Side chains at the interface between a nanobody and a DUF3892 domain

The target was a bacterial DUF3892 domain-containing protein, possibly just one domain of the full chain. The binder was a nanobody, with residues numbered sequentially rather than by an antibody scheme.

Target sequence: MADVQVTCINKRDRNSTHEGITHLGNPNSANGGWKWTRAQVIASIEAKDNTFYTMVNGNRGNIGVVDGPNGKYVRTYADGKWNDNLLALPECS

Starting nanobody: QVQLVESGGGLVQAGGSLRLSCAASGFRRPSGLRYWYRQAPGKEREWVAAIVLSTGSAEYADSVKGRFTISRDNAKNTVYLQMNSLKPEDTAVYYCYVLYGNQYWGQGTQVTVSA

Here is the predicted structure of the unmutated complex.
């Protein structure tokens, strides 16, 4: 299982919570920029290809899959607790 | 070292068929996800299809649904893209792709569909 940094997101609209995250990406990845739909990220996590993480103000957040009432979405967690670090990331281009 | 090698591209008339192959090496076992992307001249690369190697579960871009089929042969560590009912709009370089820590792209195989 490999470890992948996420540095940007897209949301349905600017007021969306985690359920509204539509894309995750990294424009400055070593082998070139990438942007995936959340479904692609979820599939990668569930297939155990990759773990995904954020670095916000020097703090690592792990990206996990949440099975919500309106379908699966992603959220960061650290120290066993969910947090909002994904929402702190800039928009992907 | 991970390597992806595409083959099977060529020139075909509209309405025709081609089968692309992507041979992978540098993985211990075929697991996870494999993707096909394509890039037409002057356009960005676009996703075409994906397959989960363990289950064979497949997804497709709307523009190719019902015409393209992704499959795999795990014994050969190879994925395939069967392309039927080809259109001139399918003309592109087709790339095999995986994200496994880093991005890995094959060299690409040219598909040209003439009217």
């Amino acid at each position: 299982m490999a470890d992948v940094q996420v540095t940007c997101i897209n949301k349905r609209d600017r007021n969306s919570t985690h359920e509204g995250i539509t894309h995750l990406g990294n424009p400055n990845s070593a082998n070139g920029g990438w942007k995936w739909t959340r479904a692609q990220v979820i599939a990668s996590i569930e297939a155990k290809d990759n773990t995904f993480y954020t670095m916000v103000n020097g703090n690592r957040g792990n990206i996990g899959v949440v099975d919500g009432p309106n379908g699966k979405y992603v959220r960061t967690y650290a120290d066993g607790k969910w947090n909002d670090n994904l929402l702190a990331l800039p928009e992907c281009s | 070292q991970v390597q992806l090698v595409e083959s099977g591209g060529g020139l075909v008339q509209a309405g025709g068929s081609l089968r692309l192959s992507c041979a992978a090496s540098g993985f211990r076992r075929p697991s996870g996800l494999r993707y096909w992307y394509r890039q037409a001249p002057g356009k960005e690369r676009e996703w075409v299809a994906a397959i989960v190697l363990s289950t064979g579960s497949a997804e497709y871009a709307d523009s190719v649904k019902g015409r393209f089929t992704i499959s795999r042969d795990n014994a050969k560590n190879t994925v395939y893209l069967q392309m039927n009912s080809l259109k001139p709009e399918d003309t592109a370089v087709y790339y095999c792709y995986v994200l496994y820590g880093n991005q890995y792209w094959g060299q690409g195989t040219q598909v040209t569909v003439s009217a």

The site on the target included a helix bearing Gln40, Ala43, Ser44 and Ala47, strand residues such as Val4, Trp34, Trp36 and Asn50, and loop residues including Asn31 and Asp49. The starting nanobody met it through Leu33 and Tyr35 in CDR1, and through Tyr97 and residues 99 to 103 in CDR3.

Nothing here was measured: the structures were computed, and the effect of each mutation was inferred from how favorable the predicted interface looked. Every mutation was made in the nanobody, and every mutant was compared with the parent sequence, meaning the best design up to that point.

For binding to the target, Leu99 to Phe with Tyr100 to Arg was predicted to be beneficial. Leu99 had rested on the target's Trp36 and Phe52, whereas Phe99 lay against Val4, Trp34 and Trp36 and kept the backbone hydrogen bond to Asn50. Arg100 exchanged the tyrosine's contact with target Ala2 for a salt bridge to Asp49. An aromatic ring among nonpolar residues and a positive charge beside a carboxylate both made chemical sense, though their shares could not be separated. This mutant became the parent sequence.

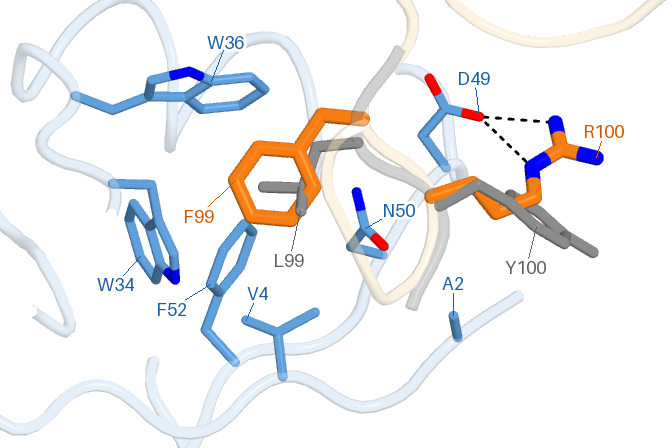
Leu99 to Phe and Tyr100 to Arg near target Val4, Trp34, Trp36 and Asp49, with old side chains in gray, new ones in orange and target residues in blue. Here and below, any dashes link polar atoms that lie close in one sampled model; the discussion ignores those that don't recur across predictions.

The mutant combining Leu33 to Tyr and Gly101 to Met showed a large loss in predicted affinity. Leu33 had sat against Ala43 and Ala47 on the target helix, and Gly101 had made a backbone hydrogen bond to Asn50. Either larger side chain might have crowded the interface, but the mutant could not be placed reliably enough to tell. It was discarded.

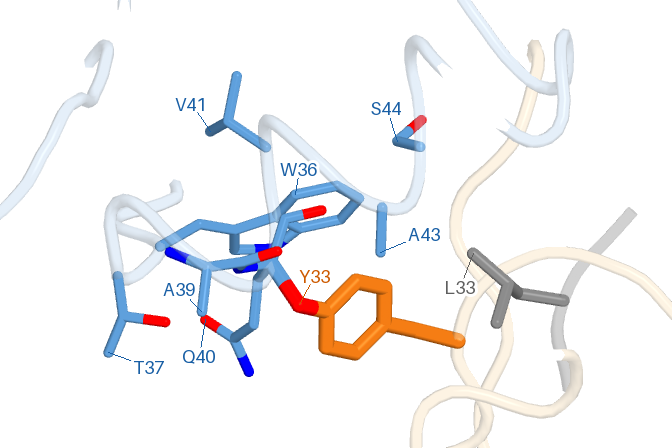
Leu33 to Tyr, with target Trp36, Gln40, Ala43 and Ser44.

Judged against the parent sequence, the Asn102 to Arg mutant had a modelled hold that was neither firmer nor looser. Arginine lay against the target's Asn31 as asparagine had, and added a hydrogen bond to it, while the nanobody's Phe99 gained contact with Asn50. Extra contacts did not amount to a better design, and the parent sequence stayed.

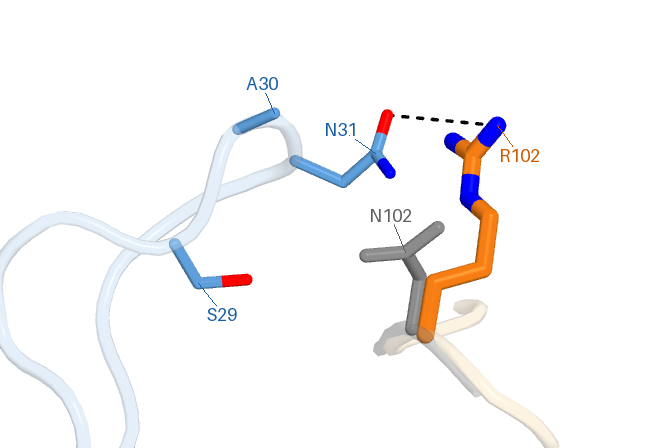
Asn102 to Arg beside target Ser29, Ala30 and Asn31.

With Leu33 to Asp, Tyr97 to Arg and Tyr104 to Trp, the nanobody was expected to bind far less strongly. No dependable complex emerged. Leu33 had covered the target's helix alanines, and Tyr97 had both touched and hydrogen-bonded to Trp36, so charges at these largely nonpolar contacts were plausible culprits. Tyr104 had made no consistent contact. None of the mutations was kept.

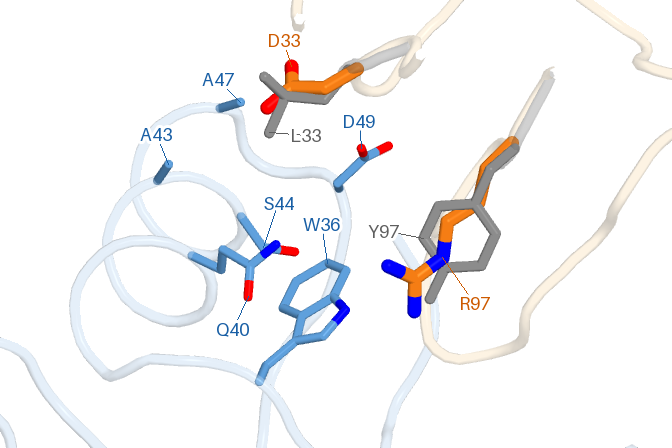
Leu33 to Asp and Tyr97 to Arg, overlaid on the earlier design's pose, with target Trp36, Ala43, Ala47 and Asp49.

Returning Phe99 to Leu while changing Gly101 to Thr was computed to be very harmful, and left the binding arrangement uncertain. Leucine had already been compatible with the site in the starting design, so suspicion fell more on threonine. Glycine permits backbone angles that a branched residue resists, and the hydrogen bond from residue 101 to target Asn50 may have needed that freedom. The pair was rejected.

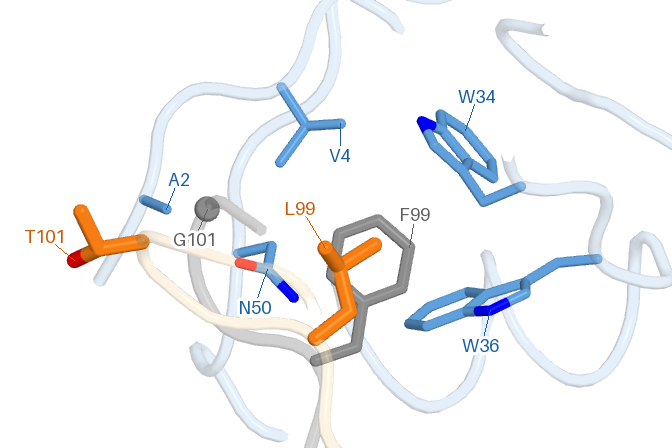
Phe99 to Leu and Gly101 to Thr, with target Val4, Trp34, Trp36 and Asn50.

The mutant carrying Leu33 to Ile, Tyr97 to Phe and Arg100 to Thr registered a loss in predicted affinity. Ile33 preserved leucine's contacts with the target helix and its backbone bond to Asp49. Phe97 stayed on target Trp36 but lacked tyrosine's hydrogen bond. Thr100 gave up the salt bridge and only grazed Ala2, Asp49 and Asn50. Either lost interaction could have accounted for the result, and the parent sequence was retained.

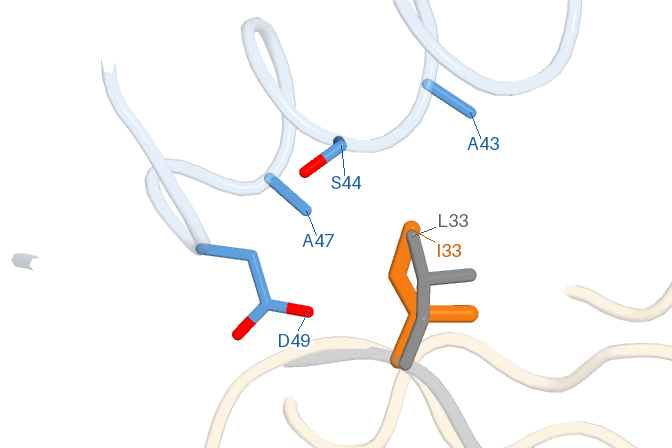
Leu33 to Ile, with target Ala43, Ser44, Ala47 and Asp49.

After Gly32 to Arg, Leu33 to Lys and Tyr104 to Val, the modelled hold on the target was far looser, and the mutant was dropped. In the parent sequence, the nanobody's Gly32 had just brushed target Ala47 and Asp49, and Leu33 had covered the helix alanines. A nearby aspartate was evidently no guarantee that positive charges would help. Lysine may have suited the alanine surface poorly, but there was no trustworthy structure to confirm it.

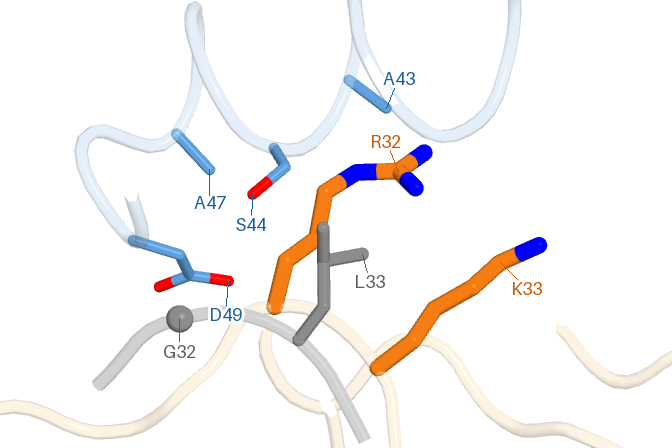
Leu33 to Lys and Gly32 to Arg, with target Ala43, Ser44, Ala47 and Asp49.

The combination of Gly32 to Ala, Thr55 to Asp and Asn102 to Arg was predicted to bind far more strongly. Where glycine had hardly reached the target, Ala32 settled against Ala47 and made a backbone hydrogen bond to Asp49. The nanobody's Arg100 also came to rest against Asp49. Residue 55, in CDR2, had no steady contact before or after, and Arg102, still on target Asn31, had been neutral alone. Alanine was thus the likeliest contributor, perhaps by steadying the loop, although it was not tested by itself. All three mutations entered the parent sequence.

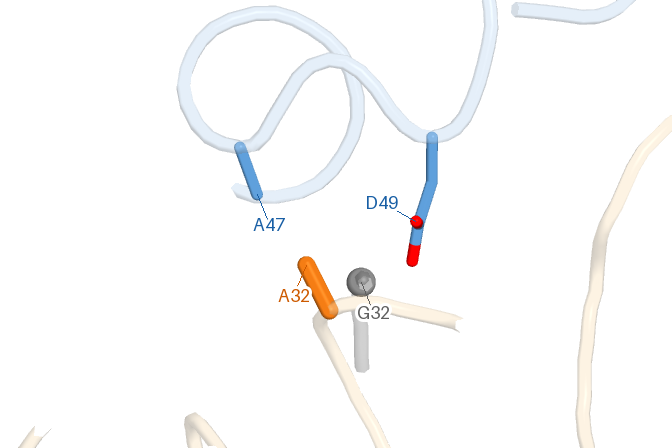
Gly32 to Ala beside target Ala47 and Asp49.

Ser31 to Leu together with Tyr97 to Asp was predicted to be very harmful to binding, and no credible complex was obtained. Ser31 had only skimmed the target's Asp49, whereas Tyr97 had lain on Trp36. Replacing that ring with a short, charged side chain seemed the more probable cause. The parent sequence was unchanged.

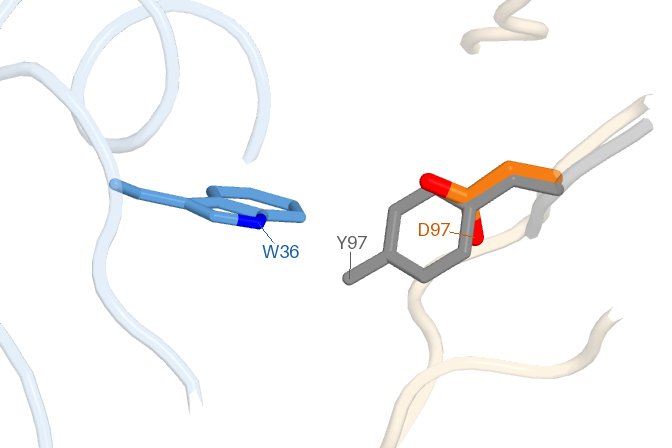
Tyr97 to Asp beside target Trp36.

For the mutant with Ala32 to Gly, Phe99 to Met and Arg102 to Asn, the calculation gave a large loss in affinity. Met99 reached the same target residues as phenylalanine, and Asn102 remained on Asn31. The nanobody's Gly32, however, lost both the contact with Ala47 and the backbone bond to Asp49. This supported a role for alanine, though flexible methionine might also have fitted less well than a ring. The mutant was set aside.

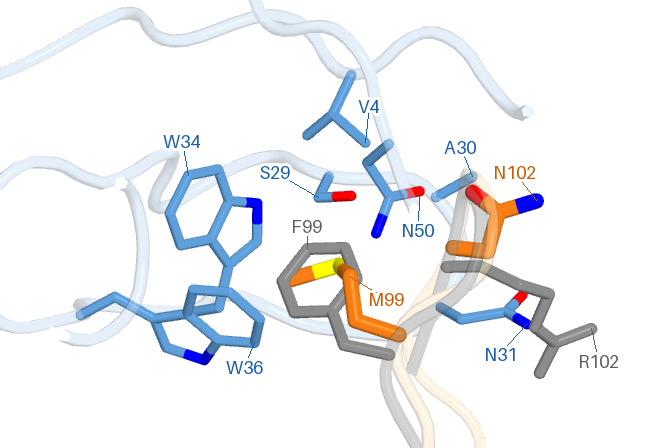
Phe99 to Met and Arg102 to Asn, with target Val4, Asn31, Trp34, Trp36 and Asn50.

Compared with the parent sequence, the mutant with Ala32 to Val and Tyr97 to Leu had a much looser predicted grip. Its placement was uncertain, although both new residues were nonpolar. Valine's branching might have disturbed the backbone beside target Ala47 and Asp49, or leucine might have been a poor substitute for a flat ring on Trp36. Neither mutation was carried forward.

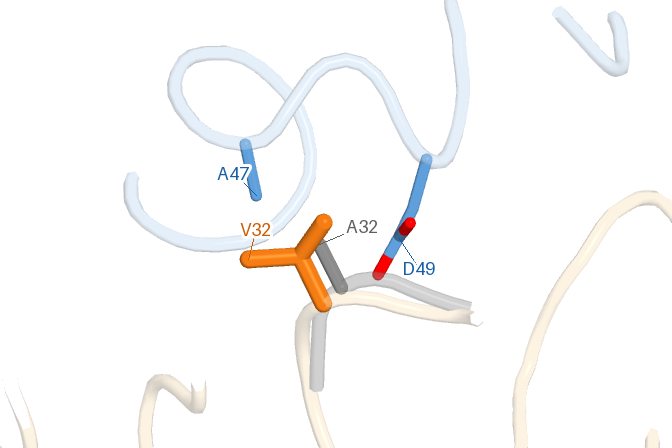
Ala32 to Val beside target Ala47 and Asp49.

The single mutant Tyr97 to Phe was expected to bind more strongly, and it became the parent sequence. The ring stayed on the target's Trp36, while the hydrogen bond disappeared with the hydroxyl. The nanobody's framework residue Tyr37 then bonded to Trp36 instead of Gln40, and its Gln103 lost contact with Trp34. The hydroxyl at 97 was therefore dispensable, perhaps because Tyr37 could take over. In hindsight, this also made Thr100 a stronger suspect in the earlier mutant containing Phe97.

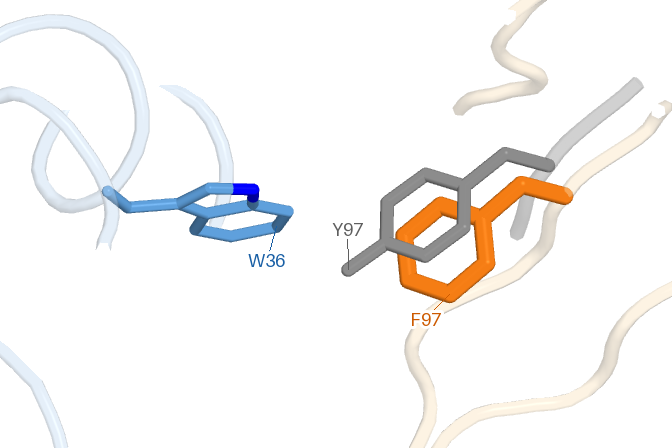
Tyr97 to Phe beside target Trp36.

For binding, Ser31 to Arg with Tyr35 to Gln was computed to be strongly detrimental. Tyr35 had been another ring against the target's Trp36, and glutamine could not have offered the same broad surface. Arginine in place of a serine that scarcely met Asp49 might also have interfered. With no reliable structure the cause stayed open, and the mutant was not kept.

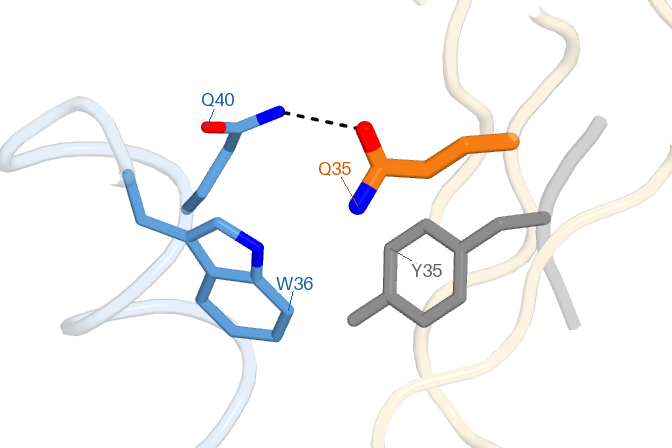
Tyr35 to Gln, with target Trp36 and Gln40.

The mutant bearing Arg29 to Phe, Tyr35 to Arg and Phe99 to Tyr showed a steep fall in predicted affinity and no well-defined complex. Arg29 had been peripheral, just reaching target Met1. The other mutations put a charge where a ring had met Trp36, and added a hydroxyl to the ring lying among Val4, Trp34 and Trp36. Either could have spoiled this nonpolar patch. The parent sequence stood.

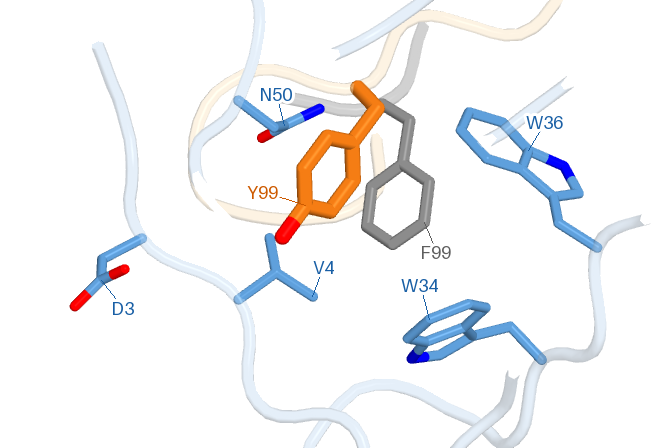
Phe99 to Tyr, overlaid on the earlier design's pose, with target Val4, Trp34, Trp36 and Asn50.

With Leu33 to Ile and Arg102 to Leu, the modelled hold on the target was firmer. Leu33 by then reached only Ala47 on the target helix, whereas isoleucine covered Ala43 as well and kept the backbone bond to Asp49. Leu102 lay on target Asn31 as arginine had, and the nanobody's Gln103 regained Trp34. Fuller coverage of the helix was a reasonable explanation, but neither mutation was isolated. Both joined the parent sequence.

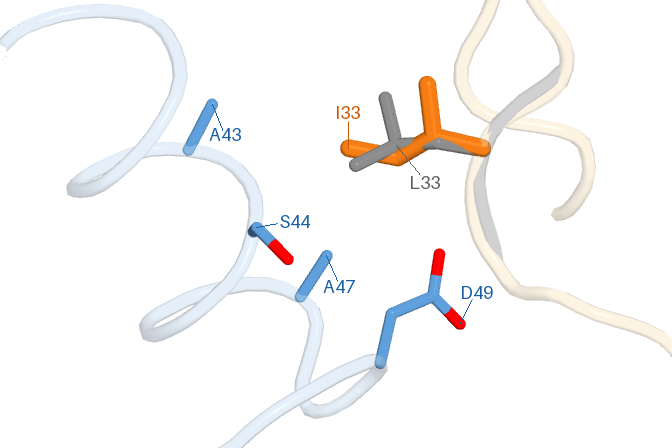
Leu33 to Ile, with target Ala43, Ser44, Ala47 and Asp49.

The Ala32 to Tyr mutant was predicted to bind about as strongly as the parent sequence, and was not adopted. Tyrosine kept the contact with target Ala47 and the backbone bond to Asp49, and also leaned on Asp49. Elsewhere, the nanobody's Arg100 and Gln103 gained hydrogen bonds to Asp49 and Asn31, respectively. Position 32 thus had room for a large residue, so size alone was unlikely to explain the earlier results with arginine and valine.

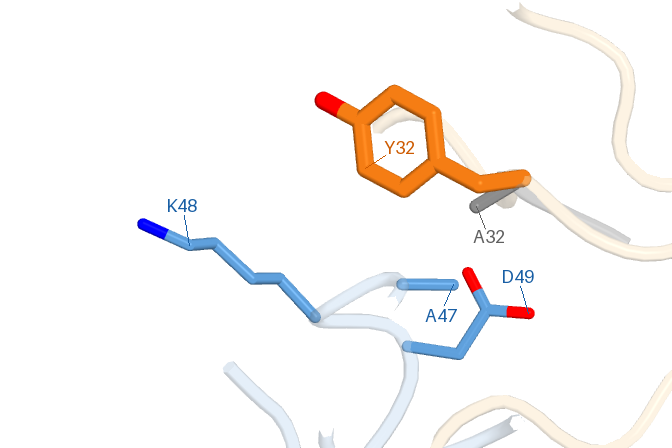
Ala32 to Tyr, with target Ala47, Lys48 and Asp49.

For binding to the target, Ser31 to Thr was inconsequential in the prediction. Both small hydroxyl residues lay at the fringe of the interface, only glancing off target Asp49. The nanobody's Arg100 gained contact with Ala2, a salt bridge to Asp49 and a hydrogen bond to that residue's backbone, but these brought no evident benefit. Serine was retained.

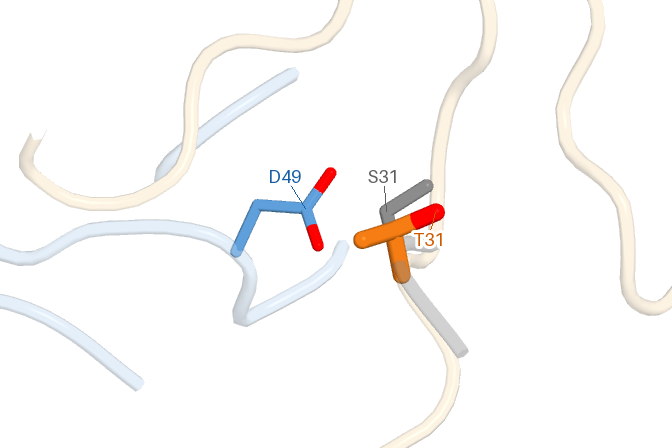
Ser31 to Thr beside target Asp49.

The mutant pairing Phe99 to Leu with Gln103 to Pro showed a loss in computed affinity. Leu99 kept both target tryptophans but touched Phe52 instead of Val4. Pro103 preserved the backbone bond to target Asn31 and lay against Asn31, Gly32 and Trp34, yet lost glutamine's hydrogen bond to the backbone of target Gly32. New contacts from the nanobody's Arg100 and Leu102 did not compensate. Either mutation could have been responsible, and both were rejected.

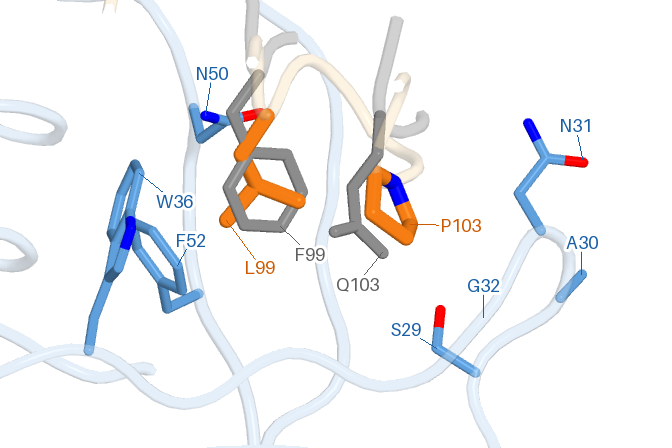
Phe99 to Leu and Gln103 to Pro, with target Asn31, Gly32, Trp36, Asn50 and Phe52.

Judged against the parent sequence, the Arg100 to Glu mutant had a far looser predicted hold and could not be positioned with confidence. Arginine had lain against the target's Asp49, forming a salt bridge in some models. Glutamate would have brought like charges together, so repulsion was the natural inference. Since this was a lone mutation, the loss could be assigned to position 100, and arginine stayed.

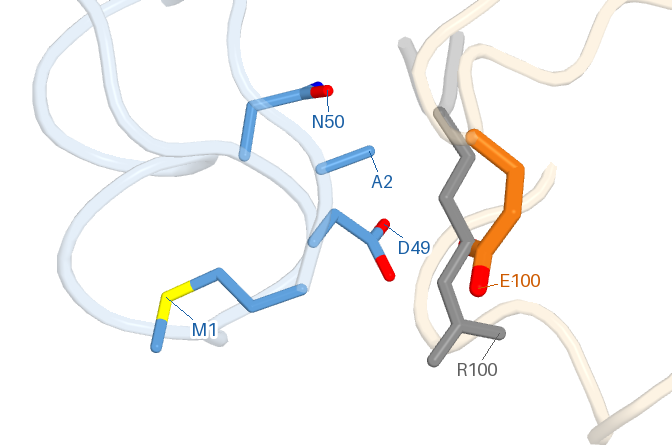
Arg100 to Glu, overlaid on the earlier design's pose, with target Met1, Ala2, Asp49 and Asn50.

The best design overall carried Gly32 to Ala, Leu33 to Ile, Thr55 to Asp, Tyr97 to Phe, Leu99 to Phe, Tyr100 to Arg and Asn102 to Leu. It was predicted to bind far better than the starting nanobody, with a confidently modelled interface.

Final nanobody: QVQLVESGGGLVQAGGSLRLSCAASGFRRPSAIRYWYRQAPGKEREWVAAIVLSDGSAEYADSVKGRFTISRDNAKNTVYLQMNSLKPEDTAVYYCFVFRGLQYWGQGTQVTVSA

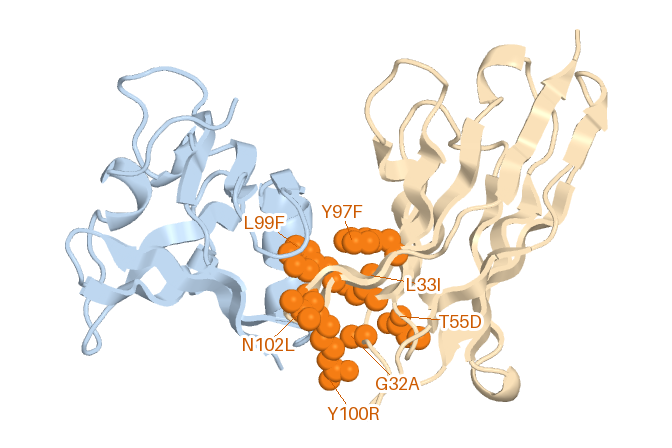
The whole final complex, with the target in pale blue, the nanobody in pale orange and side chains that differ from the start as orange spheres.

Taken together, the predictions favored aromatic nanobody residues around the target's Trp36: Tyr35 against it, Tyr37 hydrogen-bonded to it, and Phe99 spanning Val4, Trp34 and Trp36. They preferred phenylalanine to tyrosine at 97, although that ring was not a steady contact in the final model. Along the target helix, they favored alanine at nanobody position 32, with tyrosine tolerated, and an aliphatic residue such as isoleucine at 33, both making backbone bonds to Asp49. In CDR3, they favored Arg100 beside target Asp49, Gly101 bonded to Asn50, and Gln103 against the target's Asn31, Gly32 and Trp34. Position 102 appeared permissive, and Asp55 had no demonstrated role.

The clearest thing to avoid was a negative charge at nanobody position 100. Mutants with a charge at 33, a non-aromatic residue at 35 or 97, or a replacement for Gly101 also fared much worse in the predictions, but always alongside other mutations, so those warnings were less certain.